Substitutions in a nanobody designed against a dodecin domain-containing protein

The target was a dodecin domain-containing protein with this sequence: MSVARITTLSSNSKTSFDAAIKEGIERANKTLRGVTGAWVKEQKVEIADGAVVAWHVVLEVTFVLED

The starting binder was a nanobody, numbered sequentially along its chain: QVQLVESGGGLVQAGGSLRLSCAASGLTIFLKAMAWFRRAPGKEREFVAAITLILGTTYYADSVKGRFTISRDHAKNTVSLQMNSLRPEDTAVYYCAAASLFIEANVGEEEAYDYWGQGTRVTVSA

Co-folded model of the target and the binder:
Amino acid sequence: MSVARITTLSSNSKTSFDAAIKEGIERANKTLRGVTGAWVKEQKVEIADGAVVAWHVVLEVTFVLED
Amino acid sequence: QVQLVESGGGLVQAGGSLRLSCAASGLTIFLKAMAWFRRAPGKEREFVAAITLILGTTYYADSVKGRFTISRDHAKNTVSLQMNSLRPEDTAVYYCAAASLFIEANVGEEEAYDYWGQGTRVTVSA
Repeated sequence: MSVARITTLSSNSKTSFDAAIKEGIERANKTLRGVTGAWVKEQKVEIADGAVVAWHVVLEVTFVLED
Repeated sequence: QVQLVESGGGLVQAGGSLRLSCAASGLTIFLKAMAWFRRAPGKEREFVAAITLILGTTYYADSVKGRFTISRDHAKNTVSLQMNSLRPEDTAVYYCAAASLFIEANVGEEEAYDYWGQGTRVTVSA
């Protein structure tokens, strides 16, 4: 009945990887149906003056296309 | 905030080429994707091409595949659109757009993009 699909999502946070993931999934839930999981494809930080200033993630998000 | 400035528009004959550029400034470390849209006279703005800024993955509208190439310069926060084999129907104002959160399934949607340039005019004469 339903078809599972994967879409790539990229997001970031000024706080942490956890926050970047949560914000990304919140946005995915607003535009996709049936979000059931995601794989972390990449994690990356940006560093300035010796400090982490951004946390980036790339996710492969699983969602469901309903008939 | 992020500011986007397009350049490279102009008048060209059919079959010719133009290269558009879009320079991003401001809080650019948070950008995830940049794109080109266009608005032809009397029509709605439509998707042309996009590129992701971490992986460099590209997306094209069917009407421009094989003729247009989107590319980026990491060091300059600049995205370019090389437009070859131009046709009169490519006549439009071309807009650069950028997003701080990118979802591939939404790549062609205007609402996916948070920042917009003012546009550069491209005219292709027969």

All structures and effects on binding are a prediction model's estimates, presumably reasonable, and none was measured.

In round 1, substitution of binder phenylalanine 30 to histidine, in CDR1, was predicted to impair binding. Phe30 had rested against target Asn12, Lys14 and Ala54, with a backbone hydrogen bond to Asn12. The variant could not be placed reliably on the target, which left the cause uncertain. The starting design remained the parent.

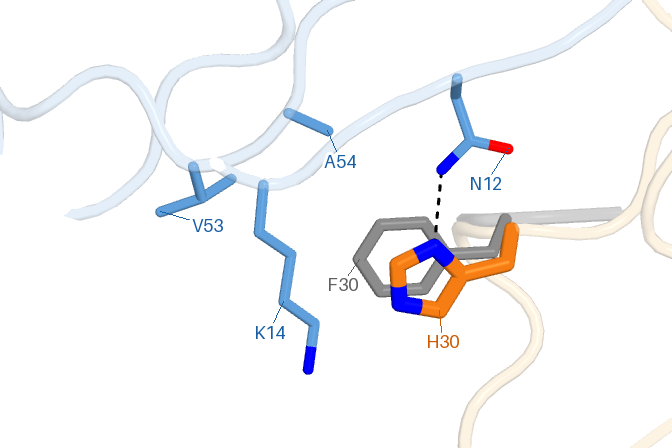
Binder phenylalanine 30 (gray) to histidine (orange), with target Asn12, Lys14, Val53 and Ala54 in blue. The close-ups each come from a single predicted structure, whose polar contacts are dashed; the description keeps to bonds found in a majority of the models.

Round 2 combined serine 100 to phenylalanine with isoleucine 103 to valine, both in the binder's CDR3, and was strongly disfavored by the calculation. The Ser100 backbone had hydrogen-bonded to target Asn12, while Ile103 lay between a target strand and helix, touching Leu9, Arg27 and Ala28. No dependable binding mode emerged. Crowding by the new ring or looser packing by the shorter valine could have been responsible, and neither was kept.

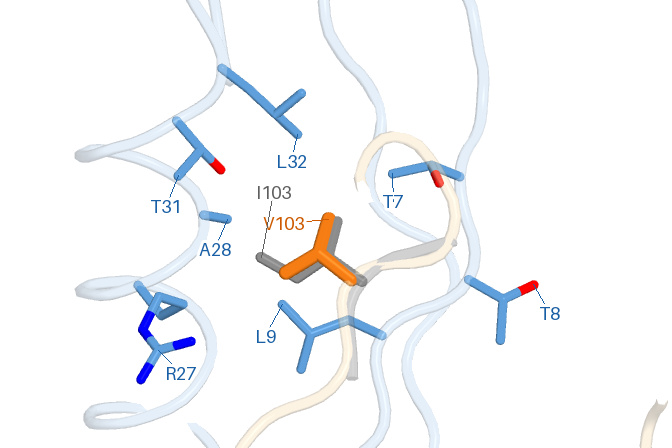
Isoleucine 103 to valine, with target residues including Leu9, Arg27 and Ala28.

In round 3, leucine 101 to isoleucine in CDR3 was predicted to improve binding. Leu101 had contacted target Ser11, Glu23 and Arg27. Isoleucine kept these and added Leu9 and Gly24, suggesting that a side chain branched nearer the backbone better fitted the space between strand and helix. Binder Asp114 also gained a salt bridge to target Arg27, although binder Glu104 lost some contact with target Thr8. This variant became the parent.

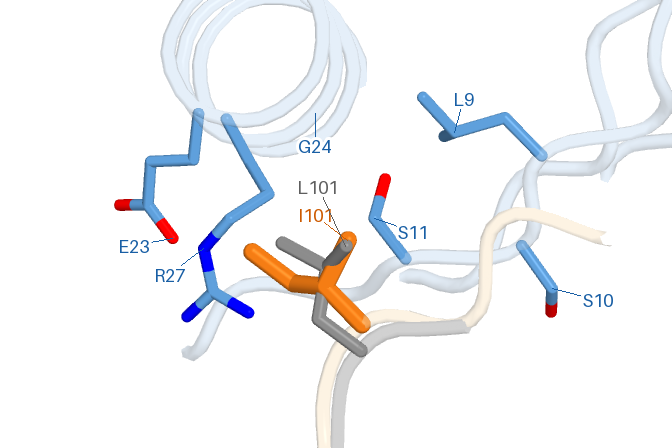
Leucine 101 to isoleucine, with target Leu9, Ser10, Ser11, Glu23, Gly24 and Arg27.

Round 4 changed CDR3 alanine 105 to arginine, which was expected to hurt binding. Arginine preserved alanine's backbone hydrogen bond and packing with target Thr7 and also reached target Leu32 and Phe63. A positive charge may have been poorly suited to these nonpolar neighbors, despite the added contact. Ala105 was retained.

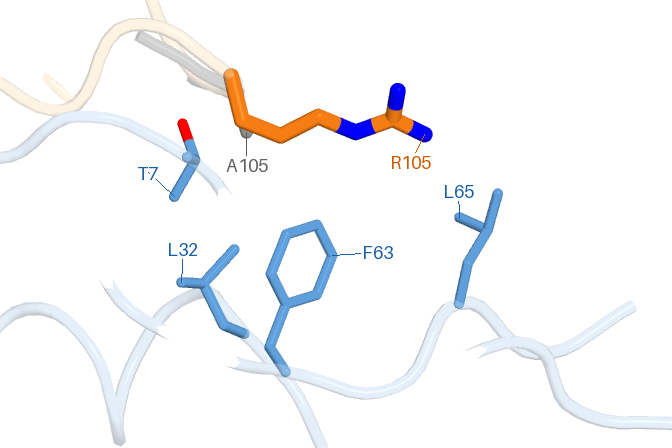
Alanine 105 to arginine, with target Thr7, Leu32, Phe63 and Leu65.

In round 5, asparagine 106 to histidine in CDR3 made the nanobody less likely to bind, by the model. Histidine kept the hydrogen bond to Thr31 on the target helix and added packing against it. Elsewhere, binder Glu104 regained contact with target Thr8, but binder Lys32 lost a hydrogen bond to target Ser10 and binder Ile101 drew away from target Gly24. These losses may have outweighed the gains, and the parent was unchanged.

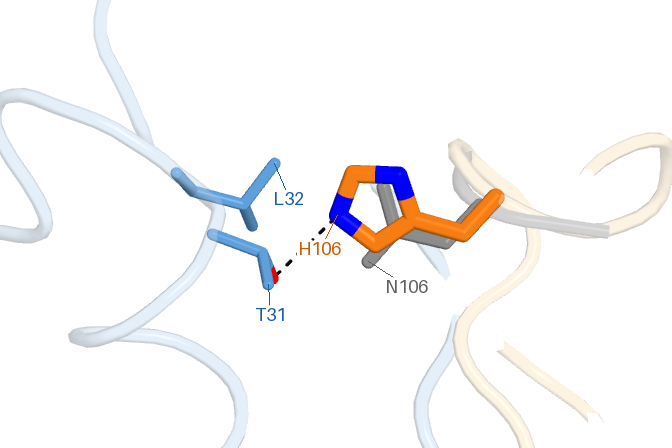
Asparagine 106 to histidine, with target Thr31 and Leu32.

Round 6 paired leucine 27 to threonine in CDR1 with alanine 105 to leucine in CDR3, and the calculation disfavored the result. Binder Leu27 had only grazed target Lys14, and threonine made no lasting contact. Leu105 kept the backbone hydrogen bond to target Thr7 but leaned on target Phe63 in place of Thr7. The effects could not be separated, and both substitutions were dropped.

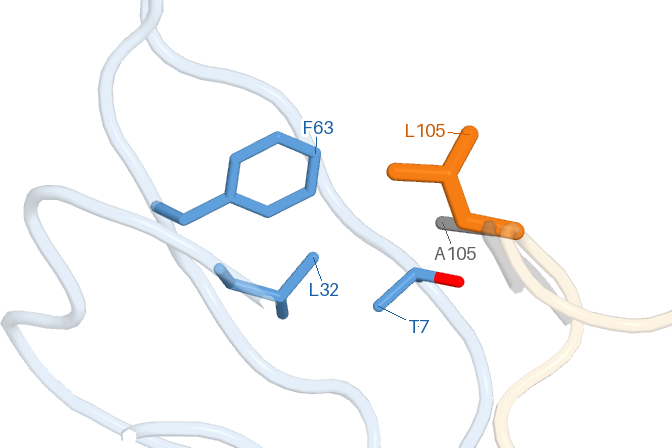
Alanine 105 to leucine, with target Thr7, Leu32 and Phe63.

In round 7, phenylalanine 102 to arginine in CDR3 was predicted to impair binding severely. Phe102 had paired backbone to backbone with Ser10 on a target strand, whereas the variant had no reliable placement. Arginine can form the same backbone bond, so that contact did not explain the loss. The aromatic ring, which was retained, may have helped hold the loop in shape.

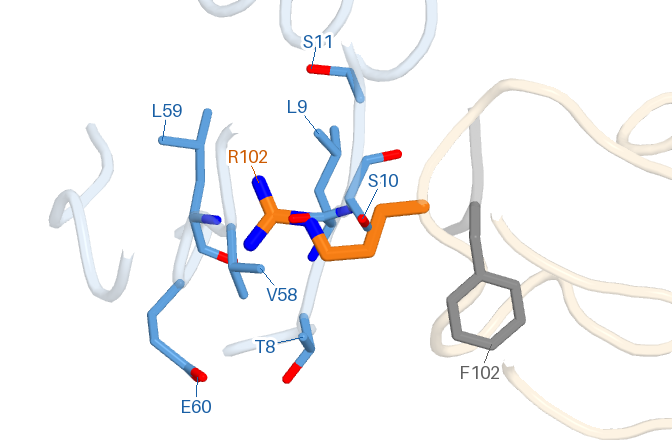
Phenylalanine 102 to arginine, laid onto the parent's pose, with target residues including Ser10, Val58 and Glu60.

Round 8 changed leucine 55 to glutamate in CDR2 and was favored by the calculation. Neither residue made a persistent contact with the target, so the interface offered no direct explanation. Glutamate generally suits a solvent-exposed position better than leucine, but that reason remained speculative. Glu55 was carried forward with Ile101 in the new parent.

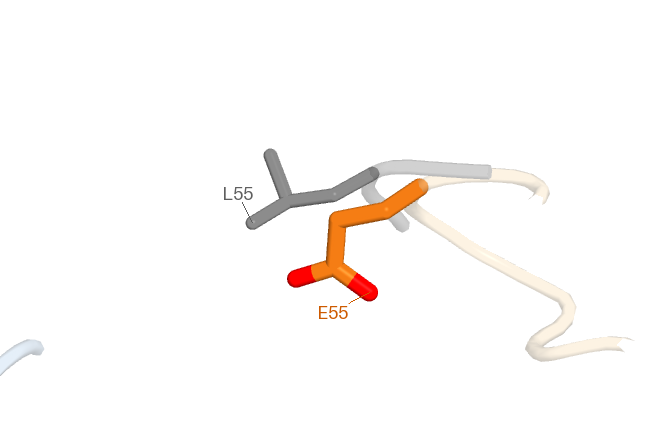
Leucine 55 to glutamate, with no target residue near enough to be drawn.

In round 9, alanine 105 to glutamate left predicted binding about the same. Like arginine at this binder position, glutamate maintained the interactions with target Thr7 and extended to Leu32 and Phe63. Similar contacts with different outcomes suggested that the sign of the charge or the shape of the side chain mattered. The longer reach brought no evident benefit, and the parent kept alanine.

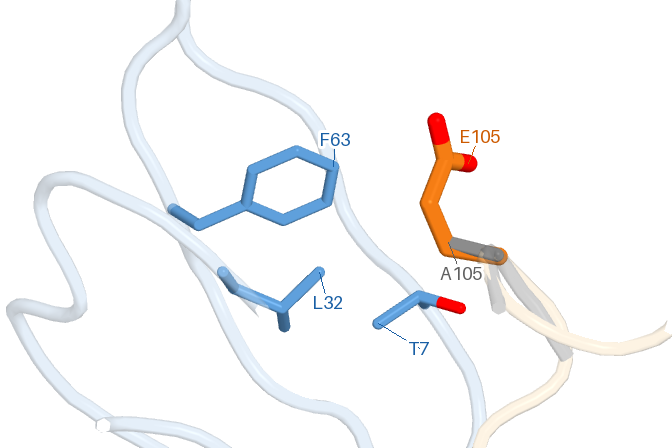
Alanine 105 to glutamate, with target Thr7, Leu32 and Phe63.

Round 10 introduced phenylalanine 30 to asparagine and lysine 32 to asparagine in CDR1, a pair expected neither to help nor to hurt. Binder Asn30 gave up phenylalanine's packing and backbone bond, only brushing target Asn12 and Lys14. Binder Asn32 kept lysine's contact with target Ser10 and Ser11 and its hydrogen bond to His56, but lost the Ser10 hydrogen bond and the Asn12 contact. Binder Ile101 also left target Ser11. In apparent compensation, binder Ile29 formed a backbone hydrogen bond to target Asn12 and settled against Val53 and Ala54. The pair was not adopted.

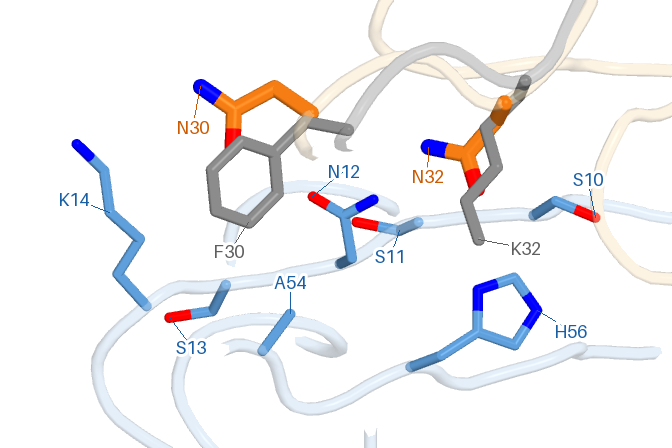
Phenylalanine 30 and lysine 32 to asparagine, with target residues including Ser10, Asn12, Lys14, Ala54 and His56.

In round 11, lysine 32 to glutamate in CDR1 together with asparagine 106 to leucine in CDR3 made the nanobody more likely to bind, by the model. Binder Glu32 stayed against target Ser10 and Ser11 and hydrogen-bonded to Asn12 and His56, where lysine had bonded to Ser10 and His56. Its carboxylate plausibly suited these hydrogen-bond donors. Leu106 exchanged the hydrogen bond to target Thr31 for nonpolar contact with Thr31 and Leu32. In addition, binder Thr28 gained a backbone hydrogen bond to target Lys14, and binder Phe30 and Ile54 reached target Val53 and His56, respectively. Neither substitution could be credited alone, and both entered the parent.

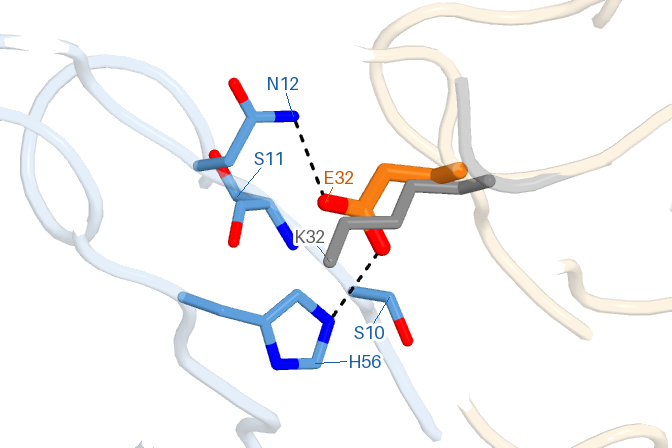
Lysine 32 to glutamate, with target Ser10, Ser11, Asn12 and His56.

Round 12 combined isoleucine 101 to glutamate with glutamate 104 to tryptophan in CDR3 and was expected to hurt binding greatly. Glu101 formed a salt bridge with target Arg27, but lost isoleucine's packing against Leu9 and Gly24 and brought a negative charge close to Glu23. Trp104 preserved the backbone pairing and packing with target Thr8, adding contact with Leu9 and a hydrogen bond to Ser10. Binder Ile103 shifted from target Ala28 toward Thr7, Thr31 and Leu32, while binder Ala105 and Leu106 each lost some packing. Repulsion or displacement of the loop may have outweighed the new bonds, and the pair was discarded.

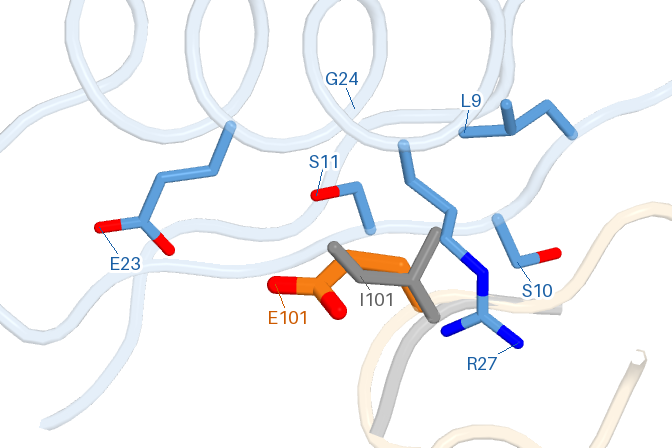
Isoleucine 101 to glutamate, with target Leu9, Ser10, Ser11, Glu23, Gly24 and Arg27.

In round 13, threonine 28 to glycine in CDR1 was essentially neutral in the calculation. The hydrogen bond to target Lys14 came from the binder backbone and survived removal of the side chain, which therefore seemed to contribute little. The parent kept Thr28.

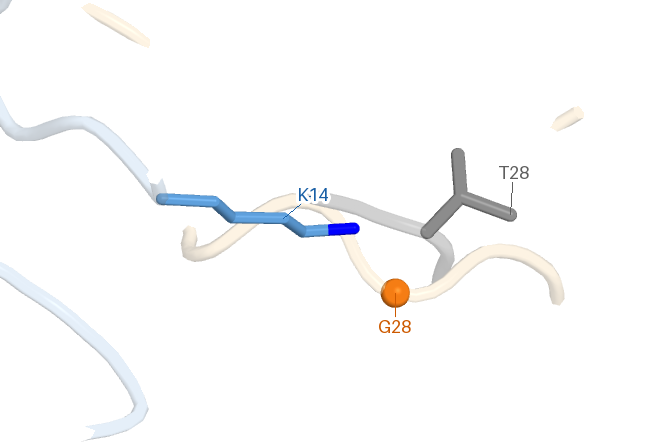
Threonine 28 to glycine, with target Lys14.

Round 14 changed binder glutamate 32 to glutamine, which was predicted to impair binding. Glutamine still lay against target Ser10 and Ser11, but hydrogen-bonded to Ser10 in place of Asn12 and His56. Binder Thr28 lost its bond to target Lys14, and binder Phe30 its contact with target Val53. Because the two side chains are similar in size, the carboxylate itself appeared to help position CDR1. Glu32 stayed.

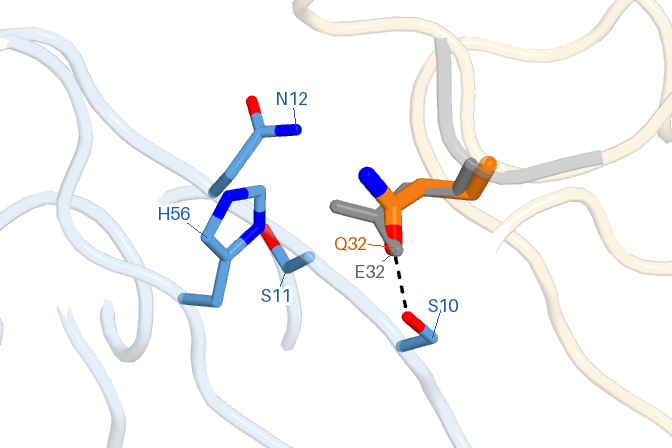
Glutamate 32 to glutamine, with target Ser10, Ser11, Asn12 and His56.

In round 15, binder phenylalanine 102 to glutamine was disfavored by the calculation. The backbone pairing with target Ser10 persisted, yet binder Thr28 and Phe30 lost their respective contacts with target Lys14 and Val53. These changes in another loop were consistent with a structural role for the ring, and the substitution was not kept.

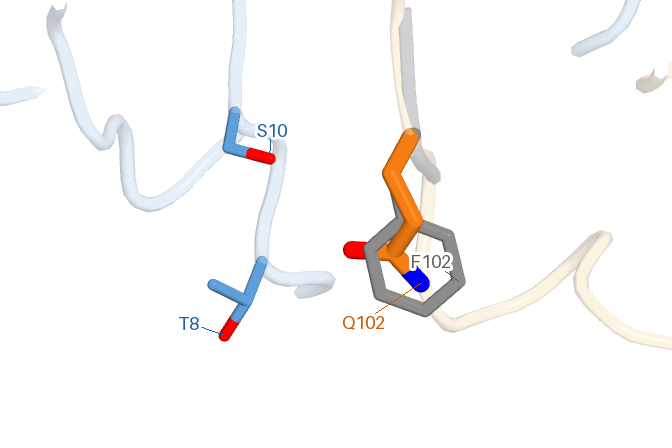
Phenylalanine 102 to glutamine, with target Thr8 and Ser10.

With phenylalanine 102 to aspartate in round 16, the nanobody was far less likely to bind, by the model. The parent's backbone pairing with target Ser10 gave way to a poorly defined complex. Both charged replacements had thus fared worse than neutral glutamine, suggesting that this position preferred a hydrophobic residue and tolerated charge least. Phe102 remained.

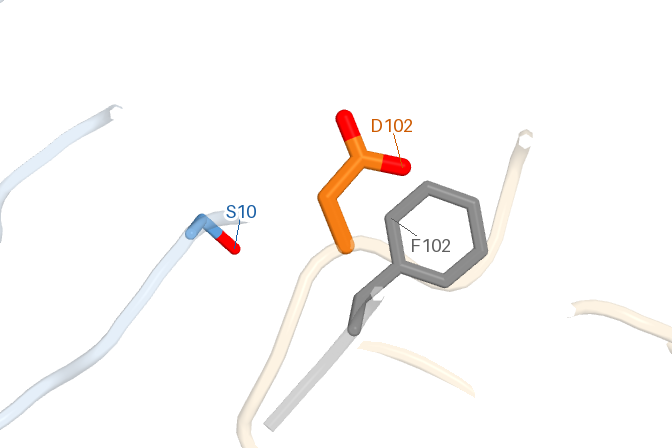
Phenylalanine 102 to aspartate, with target Ser10.

In round 17, alanine 112 to threonine in CDR3 made no appreciable difference to predicted binding. Both residues only skimmed target Arg27, as might be expected at the rim of an interface, and the parent was unchanged.

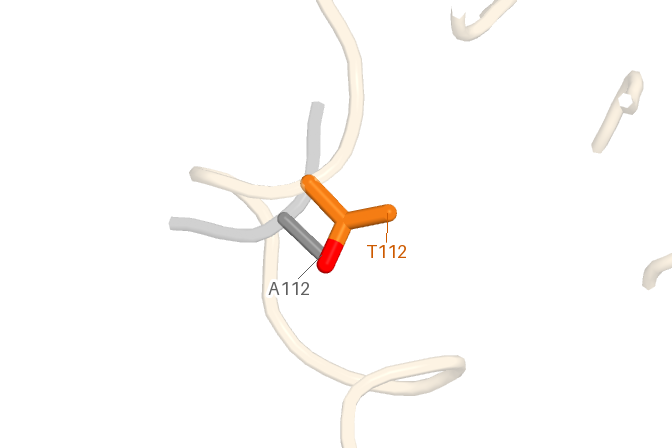
Alanine 112 to threonine, with no target residue near enough to be drawn.

The best design was the parent established in round 11, which was far more likely to bind than the starting nanobody, by the model, and had a confidently predicted interface. It carried lysine 32 to glutamate, leucine 55 to glutamate, leucine 101 to isoleucine and asparagine 106 to leucine.

Its sequence was: QVQLVESGGGLVQAGGSLRLSCAASGLTIFLEAMAWFRRAPGKEREFVAAITLIEGTTYYADSVKGRFTISRDHAKNTVSLQMNSLRPEDTAVYYCAAASIFIEALVGEEEAYDYWGQGTRVTVSA

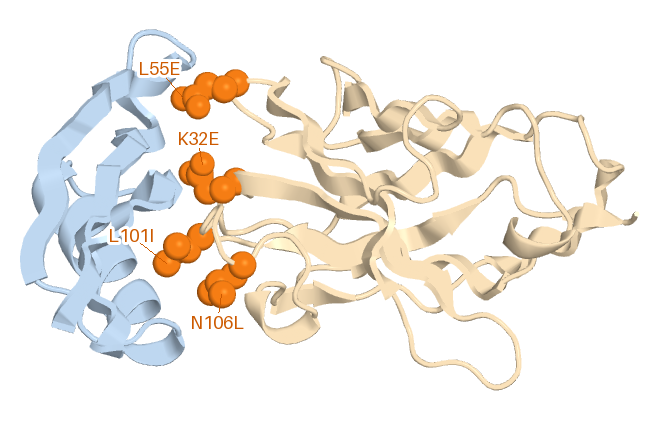
The final complex, with the target in pale blue, the binder in pale orange and the substituted side chains as orange spheres.

Overall, the predictions favored a binder whose CDR3 backbone, at positions 100, 102, 104 and 105, hydrogen-bonded along the target strand from Thr7 to Asn12. Aliphatic side chains covered the adjoining surface, with Ile101 and Ile103 between target Leu9 and the helix, and Leu106, tested only in a pair, against target Thr31 and Leu32. Binder Asp114 complemented target Arg27. In CDR1, the preferred arrangement placed a carboxylate at 32 toward target Asn12 and His56 and a hydrophobic residue against target Val53 and Ala54. Glutamate was favored at binder position 55 for unclear reasons, despite lying near the like-charged target Glu42 in the final model.

The predictions argued against histidine at binder positions 30 and 106, and against polar or, especially, charged replacements for Phe102. None of the larger residues tried at 105 improved on alanine. Phenylalanine at 100 with valine at 103, and glutamate at 101 with tryptophan at 104, were strongly disfavored as pairs, whereas positions 28 and 112 tolerated the small changes tested.